Biochemist: The target is a peptidase A2 domain-containing protein from unclassified Candidatus Omnitrophota, possibly just one domain of it.

Target sequence: MGRSRAPRRPSTSSPRAERGTRREAGRRLTFHYLKDAQGRAAPIVYLQVWTGNRWLYLQAYVDSGASWSVFHADVAQLLRLKLSKRTRRYMALGNGSIIPVSLHRLRVRFAGQEFTVPVGFSDALHVGFNLLGRAGFFDRFVMSFNDRTKTLTVTPLVR

Starting minibinder, 90 residues: MSILFFAYIPEDDGEVELYLFLKDGKVYHIIEKKGKITVEPKDKKNSNLTDEEIEEMVEIGKEAFSVLPEEKLKEVIEKLKEALKEVKKQ

Predicted starting complex, target first:
Amino acid sequence: MGRSRAPRRPSTSSPRAERGTRREAGRRLTFHYLKDAQGRAAPIVYLQVWTGNRWLYLQAYVDSGASWSVFHADVAQLLRLKLSKRTRRYMALGNGSIIPVSLHRLRVRFAGQEFTVPVGFSDALHVGFNLLGRAGFFDRFVMSFNDRTKTLTVTPLVR
Amino acid sequence: MSILFFAYIPEDDGEVELYLFLKDGKVYHIIEKKGKITVEPKDKKNSNLTDEEIEEMVEIGKEAFSVLPEEKLKEVIEKLKEALKEVKKQ
Repeated sequence: MGRSRAPRRPSTSSPRAERGTRREAGRRLTFHYLKDAQGRAAPIVYLQVWTGNRWLYLQAYVDSGASWSVFHADVAQLLRLKLSKRTRRYMALGNGSIIPVSLHRLRVRFAGQEFTVPVGFSDALHVGFNLLGRAGFFDRFVMSFNDRTKTLTVTPLVR
Repeated sequence: MSILFFAYIPEDDGEVELYLFLKDGKVYHIIEKKGKITVEPKDKKNSNLTDEEIEEMVEIGKEAFSVLPEEKLKEVIEKLKEALKEVKKQ
């Protein structure tokens, strides 16, 4: 783990954003917004995705309008996932669009916890950002967005 | 901005890897190992980089390789610039 490499310190930068993980799993964590493709601060965070032998750090926009997380199909190549019609589903995005996805379960680390979530992979995101959707995240955490401080606070729904 | 998003793998086995996904569909895989930089295109477009794209990729490299000590980071970033300029010449 790099700087945070070994590290687990909070910030909007990749390893440092994970450092919002304080002492124990299940605690409230605050992440600074990252920049979107237009350079604007947005609720974009890092998550770690298990590749089978290493953890990939990936940026995703936290989007309560997406039923499932959706990543670009190119990311599936990094995970050596075979995208096929057998796993094909259709997903509604927050803007009303319906896109085809290949649905897979991924092992992830987010907000100091490790768990599996469903993720759709799609070529249809085009220039849209990777999305962190409701299934497996919003039913596990309370997400509080503070645009004044440009922070996302993530509170586990355990207990 | 020309970069859509990036992904990276911090040093786990002596390598730091960075994947850059550009809005025009270009994809680059950058590997740092023992201070050496390798840049591999992973798309089929084979288009050259612009100076603006190189500058953006270098800025992302500063974040992705921030796991390195500061003095090593400076060396790696300079090598990244050189490697990207060589890719541009192809």

How does the binder sit?

Structural biologist: Its first strand runs along a target strand, with binder Y8 hydrogen-bonded backbone to backbone with target Y57. Its second strand reaches target R54, D74 and L78, and its first helix reaches target Y46. Every structure and effect here is computed, and none is measured.

Biochemist: Take binder mutations E11D and K23E. E11 has no lasting contact, and K23 grazes target A37, Q38 and V127. Is the target held more firmly?

Structural biologist: No, far less firmly in the prediction. The mutant has no reliable placement, so contacts cannot show which mutation matters. The starting design remains the parent, our best so far.

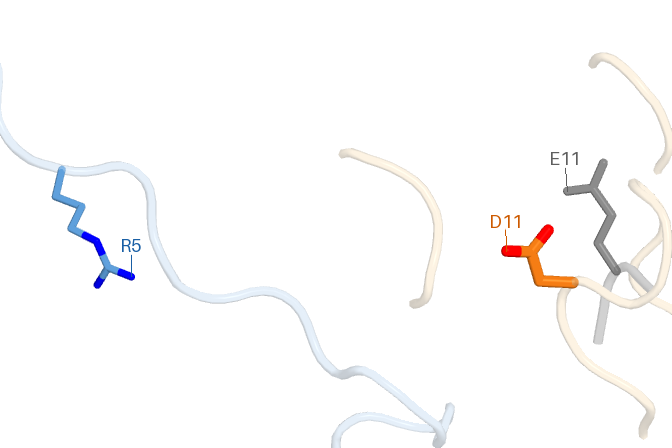
E11D near target R5, with the old side chain gray, the new one orange and target residues blue. The close-ups each come from a single predicted structure, whose polar contacts are dashed; a bond that most other predictions lack is treated as absent in the text.

Biochemist: Estimate the effect of F6Y with V67I. F6 lies against target Y46 and Q59, while V67 makes no regular contact.

Structural biologist: They likely impair binding. Y6 keeps both neighbors and hydrogen-bonds to target Y46, and I67 stays clear. An added hydrogen bond need not repay the cost of shedding water, though either mutation could be responsible.

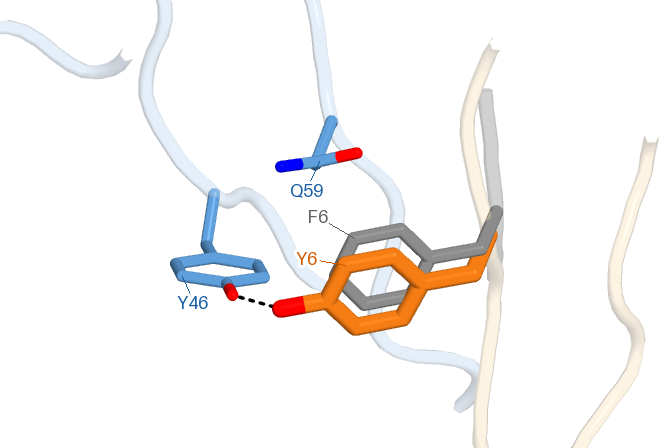
F6Y with target Y46 and Q59.

Biochemist: What follows from E11D with E63Q? E11 is free, and E63 hydrogen-bonds to target Y46.

Structural biologist: Predicted binding weakens. D11 finds no partner, and Q63 only brushes target Y46. A neutral amide may accept that hydrogen bond less well than a carboxylate, but E11D could contribute.

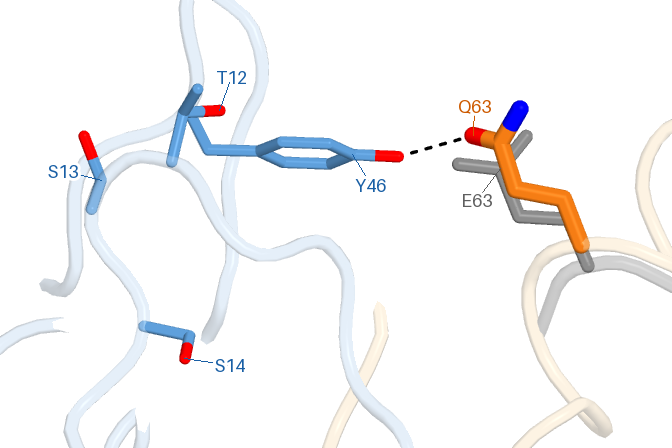
E63Q with target Y46 and T12 to S14.

Biochemist: Binder I9 rests against target R54 and L56. Would I9V bind less well?

Structural biologist: Yes, the model says less well. Valine touches the same residues but is one carbon smaller, so it probably fills the space less completely.

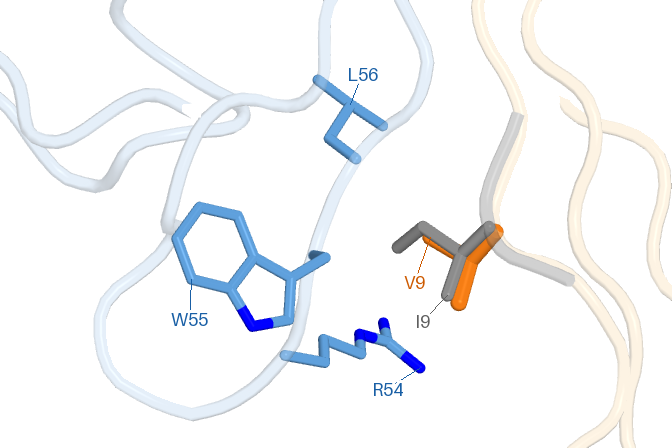
I9V with target R54, W55 and L56.

Biochemist: I'm curious whether E11R, replacing that unpaired glutamate, gives a firmer hold.

Structural biologist: No, a looser one is expected. R11 lies against target R54, and the two positive charges may repel.

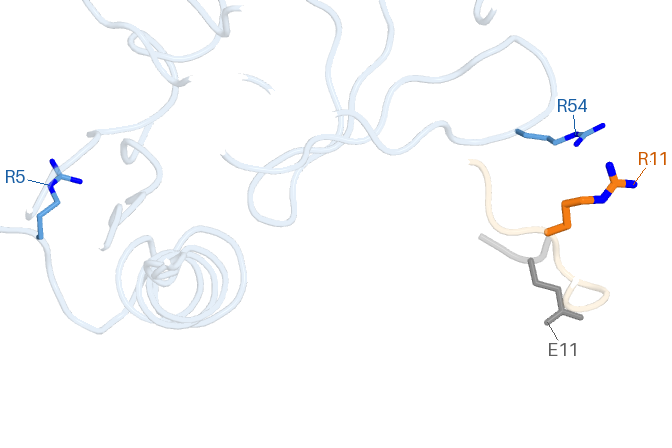
E11R with target R5 and R54.

Biochemist: How do you rate E11L with E17F? E11 is unengaged, while E17 forms a salt bridge with target R54.

Structural biologist: They likely maintain binding. L11 meets target R54, and F17 loses touch. The binder shifts, bringing L4 to target H72 and taking F5 off target F129 and N130. New nonpolar contacts may offset the lost bridge. We keep the parent.

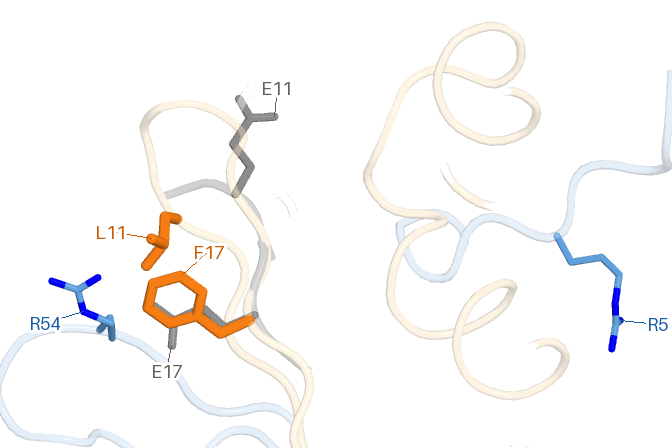
E11L and E17F with target R5 and R54.

Biochemist: What do F5Q and V67N do? F5 nestles among target L58, H72, V75, F129 and N130, whereas V67 has no steady partner.

Structural biologist: Computed binding becomes much weaker, with no dependable docking. A polar amide probably suits that largely hydrophobic patch poorly, although V67N's share is unknown.

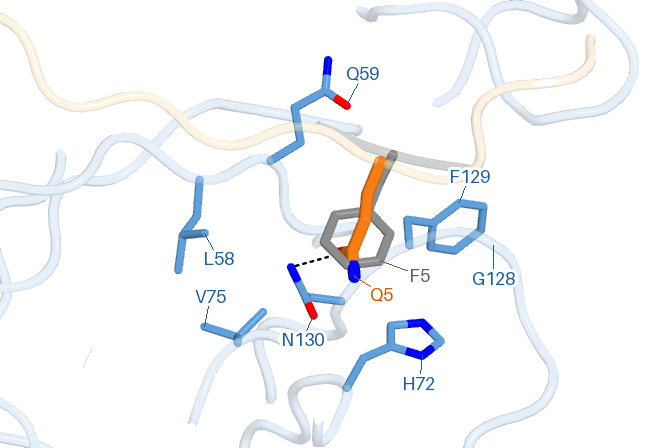
F5Q with target L58, H72, V75, F129 and N130.

Biochemist: Binder D13 is in a loop and makes no persistent contact. Would D13W bind less well?

Structural biologist: Yes, far less well by prediction. W13 stays off the target too, and binder E11 even gains a salt bridge with target R54. The contacts don't explain the loss.

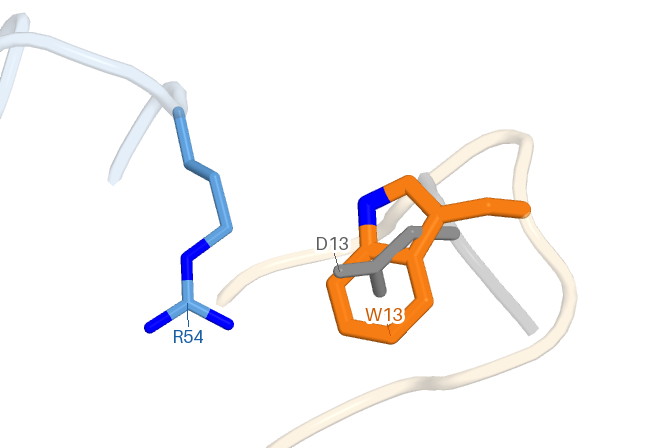
D13W with target R54.

Biochemist: L4 leans on target V127, and S66 skims target R16. Do L4Y and S66L tighten the hold?

Structural biologist: No, the predicted hold is far looser, and the binder's position becomes uncertain. Either larger side chain might be hard to accommodate, but I can't separate them.

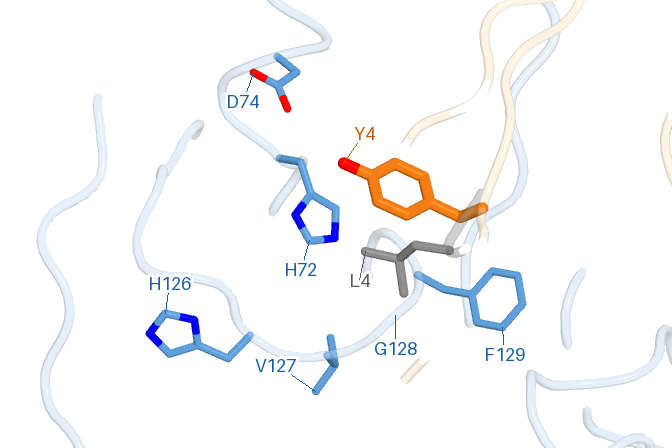
L4Y with target H72, D74 and H126 to F129.

Biochemist: What is your estimate for F6R with A7G? F6 contacts target Y46 and Q59, and A7 contacts target L56.

Structural biologist: They likely impair binding severely. R6 gains backbone hydrogen bonding with target Q59 but leaves Y46, and G7 only grazes target L56 to L58. The binder shifts, and F5 loses target F129. Lost packing and glycine's flexibility in a strand could both contribute.

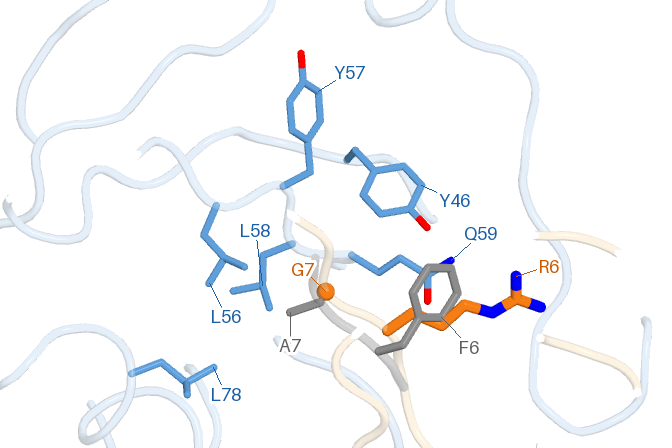
F6R and A7G with target Y46 and L56 to Q59.

Biochemist: Besides its backbone pairing, Y8 lies against target P15, Y46 and Y57. What is the consequence of Y8N?

Structural biologist: Modelled binding becomes much weaker, and no convincing complex emerges. Small, polar asparagine probably cannot replace a ring against the target's two tyrosines.

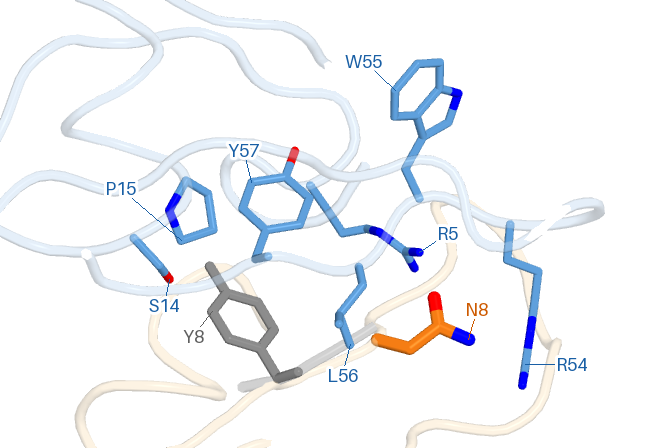
Y8N overlaid on the parent's pose, with target P15 and R54 to Y57.

Biochemist: Would Y8F, at that same site, bind less well than the parent?

Structural biologist: No, it is predicted to bind better, and it becomes the parent. F8 keeps target Y46, Y57 and the backbone pairing, though not P15, while binder A7 gains target L58. The ring seems to be what matters, and it may settle better without the hydroxyl.

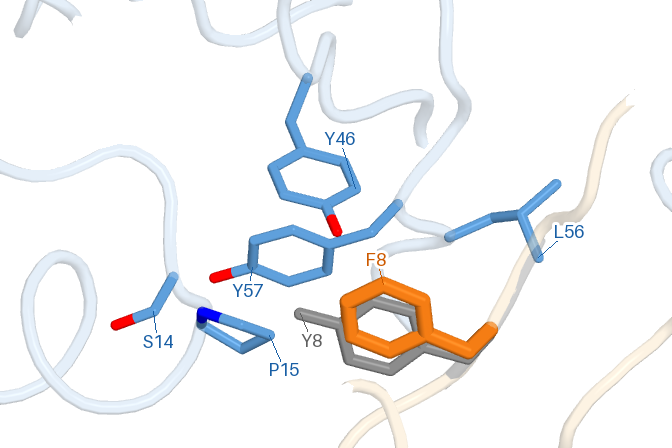
Y8F with target P15, Y46 and Y57.

Biochemist: In this parent, I9 still touches target R54 and L56. Does I9V hold more firmly here?

Structural biologist: No, less firmly in the model. V9 keeps both neighbors and binder Y19 hydrogen-bonds to target R54, but F6 loses target Y46 and A7 loses target L58. The smaller side chain apparently loosens packing along the strand.

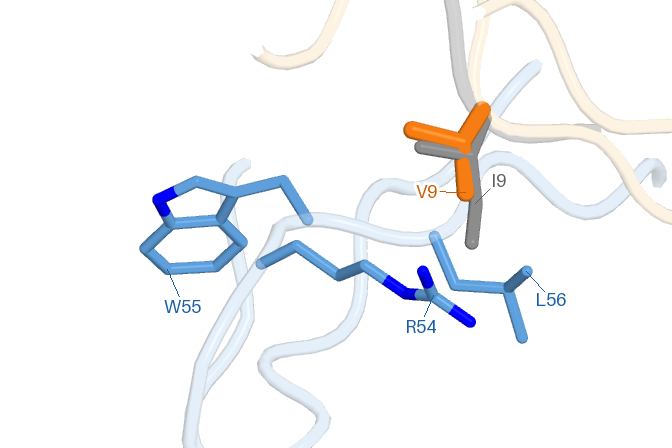
I9V with target R54, W55 and L56.

Biochemist: Estimate F5V with P10V. F5 now contacts target L58, H72, V75 and F129, and P10 contacts target Y57.

Structural biologist: They likely improve binding, and both pass into the new parent. V5 retains only target H72 and V75, and V10 keeps target Y57. As the binder shifts, E11 forms a salt bridge with target R54, while A7 leaves target L58 and D12 leaves target R54. Valine favors strands, which may help at either position, but neither mutation can be credited alone.

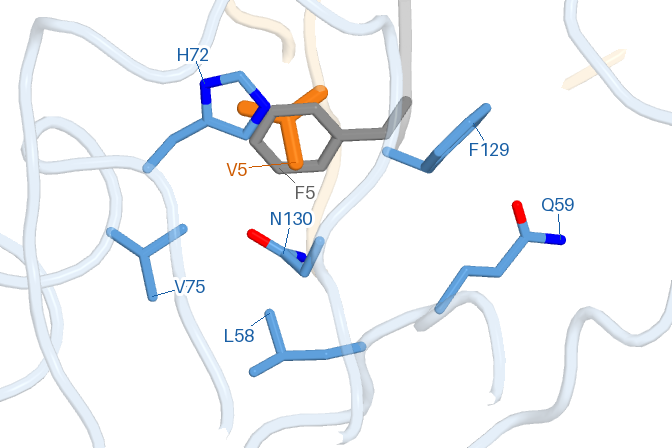
F5V with target L58, H72, V75 and F129.

Biochemist: What does E17V do, given E17's salt bridge with target R54?

Structural biologist: Predicted binding becomes much weaker. V17 loses contact and the binder shifts. The bridge probably matters, and the earlier E17F may have been tolerated because E11L accompanied it.

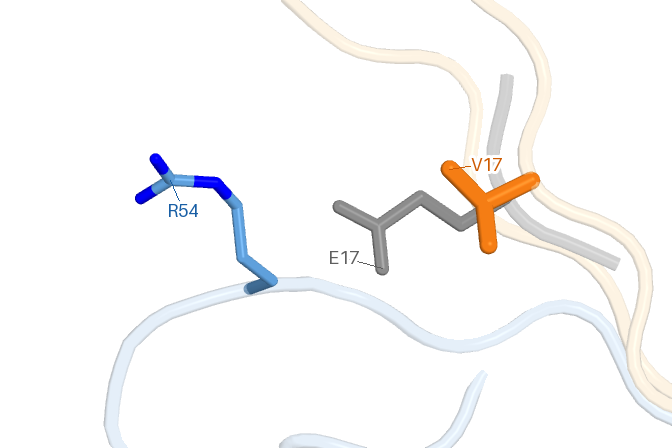
E17V with target R54.

Biochemist: L4 now sits against target H72, and E11 pairs with target R54. Would L4R with E11R bind less well?

Structural biologist: No, about as well by prediction, so the parent stays. R4 keeps target H72 and forms a salt bridge with target D74, while R11 puts a like charge beside target R54. Binder V5, F8 and V67 gain target D74, P15 and S13, respectively. Gains and repulsion may cancel.

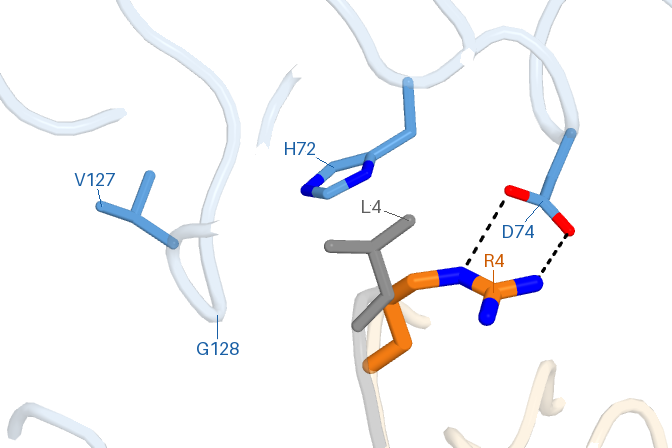
L4R with target H72, D74, V127 and G128.

Biochemist: F21 covers target D74 and L78. Is the target bound more firmly with F21M?

Structural biologist: No, far less firmly in the prediction, and the binder has no trustworthy placement. Flexible methionine may lack the flat surface needed against this target helix, or may support the binder's fold less well.

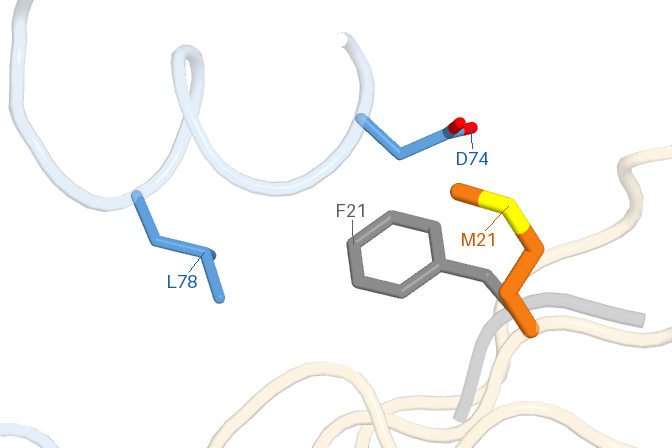
F21M overlaid on the parent's pose, with target D74 and L78.

Biochemist: How would you judge F8W with I9S? F8 meets target Y46 and Y57, and I9 meets target R54 and L56.

Structural biologist: They likely impair binding. W8 preserves those contacts and the backbone pairing. S9 hydrogen-bonds to target R54 but gives up L56, which binder Y19 picks up, and V10 loses target Y57. Lost bulk at position 9 would fit the I9V results, though tryptophan may also contribute.

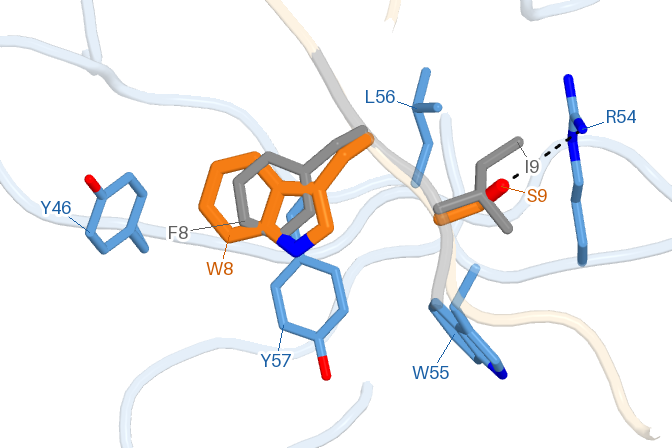
F8W and I9S with target Y46 and R54 to Y57.

Biochemist: Which design is best overall?

Structural biologist: The one carrying F5V, Y8F and P10V. It is predicted to bind far better than the start, with a confidently modelled interface.

Final sequence: MSILVFAFIVEDDGEVELYLFLKDGKVYHIIEKKGKITVEPKDKKNSNLTDEEIEEMVEIGKEAFSVLPEEKLKEVIEKLKEALKEVKKQ

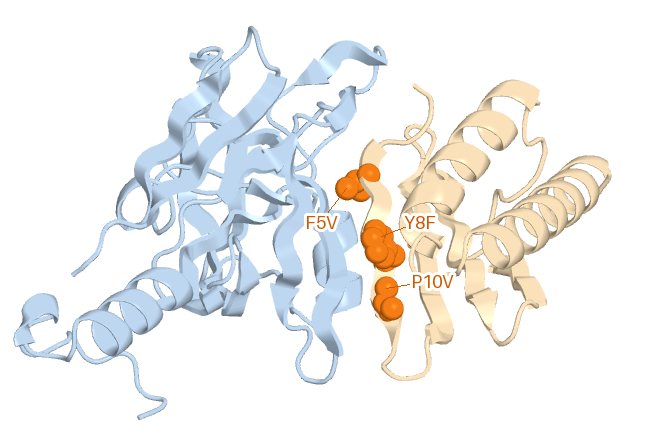
The final complex, with the target pale blue, the binder pale orange and side chains that differ from the start as orange spheres.

Biochemist: What does this target want from a binder?

Structural biologist: The predictions favor a largely hydrophobic strand paired with target Y57. Binder position 8 prefers phenylalanine against target Y46 and Y57, and position 9 prefers isoleucine against target R54 and L56. Valines at 5 and 10 work together, meeting target H72 and V75, and Y57, respectively. F21 belongs against target D74 and L78, with glutamates at 11 and 17 facing target R54. F6, A7 and E63 are worth keeping, though they were only changed alongside other residues.

The predictions argue against small or polar replacements at the strand's hydrophobic contacts, methionine at 21, tryptophan at 13, and uncompensated positive charge or loss of negative charge beside target R54.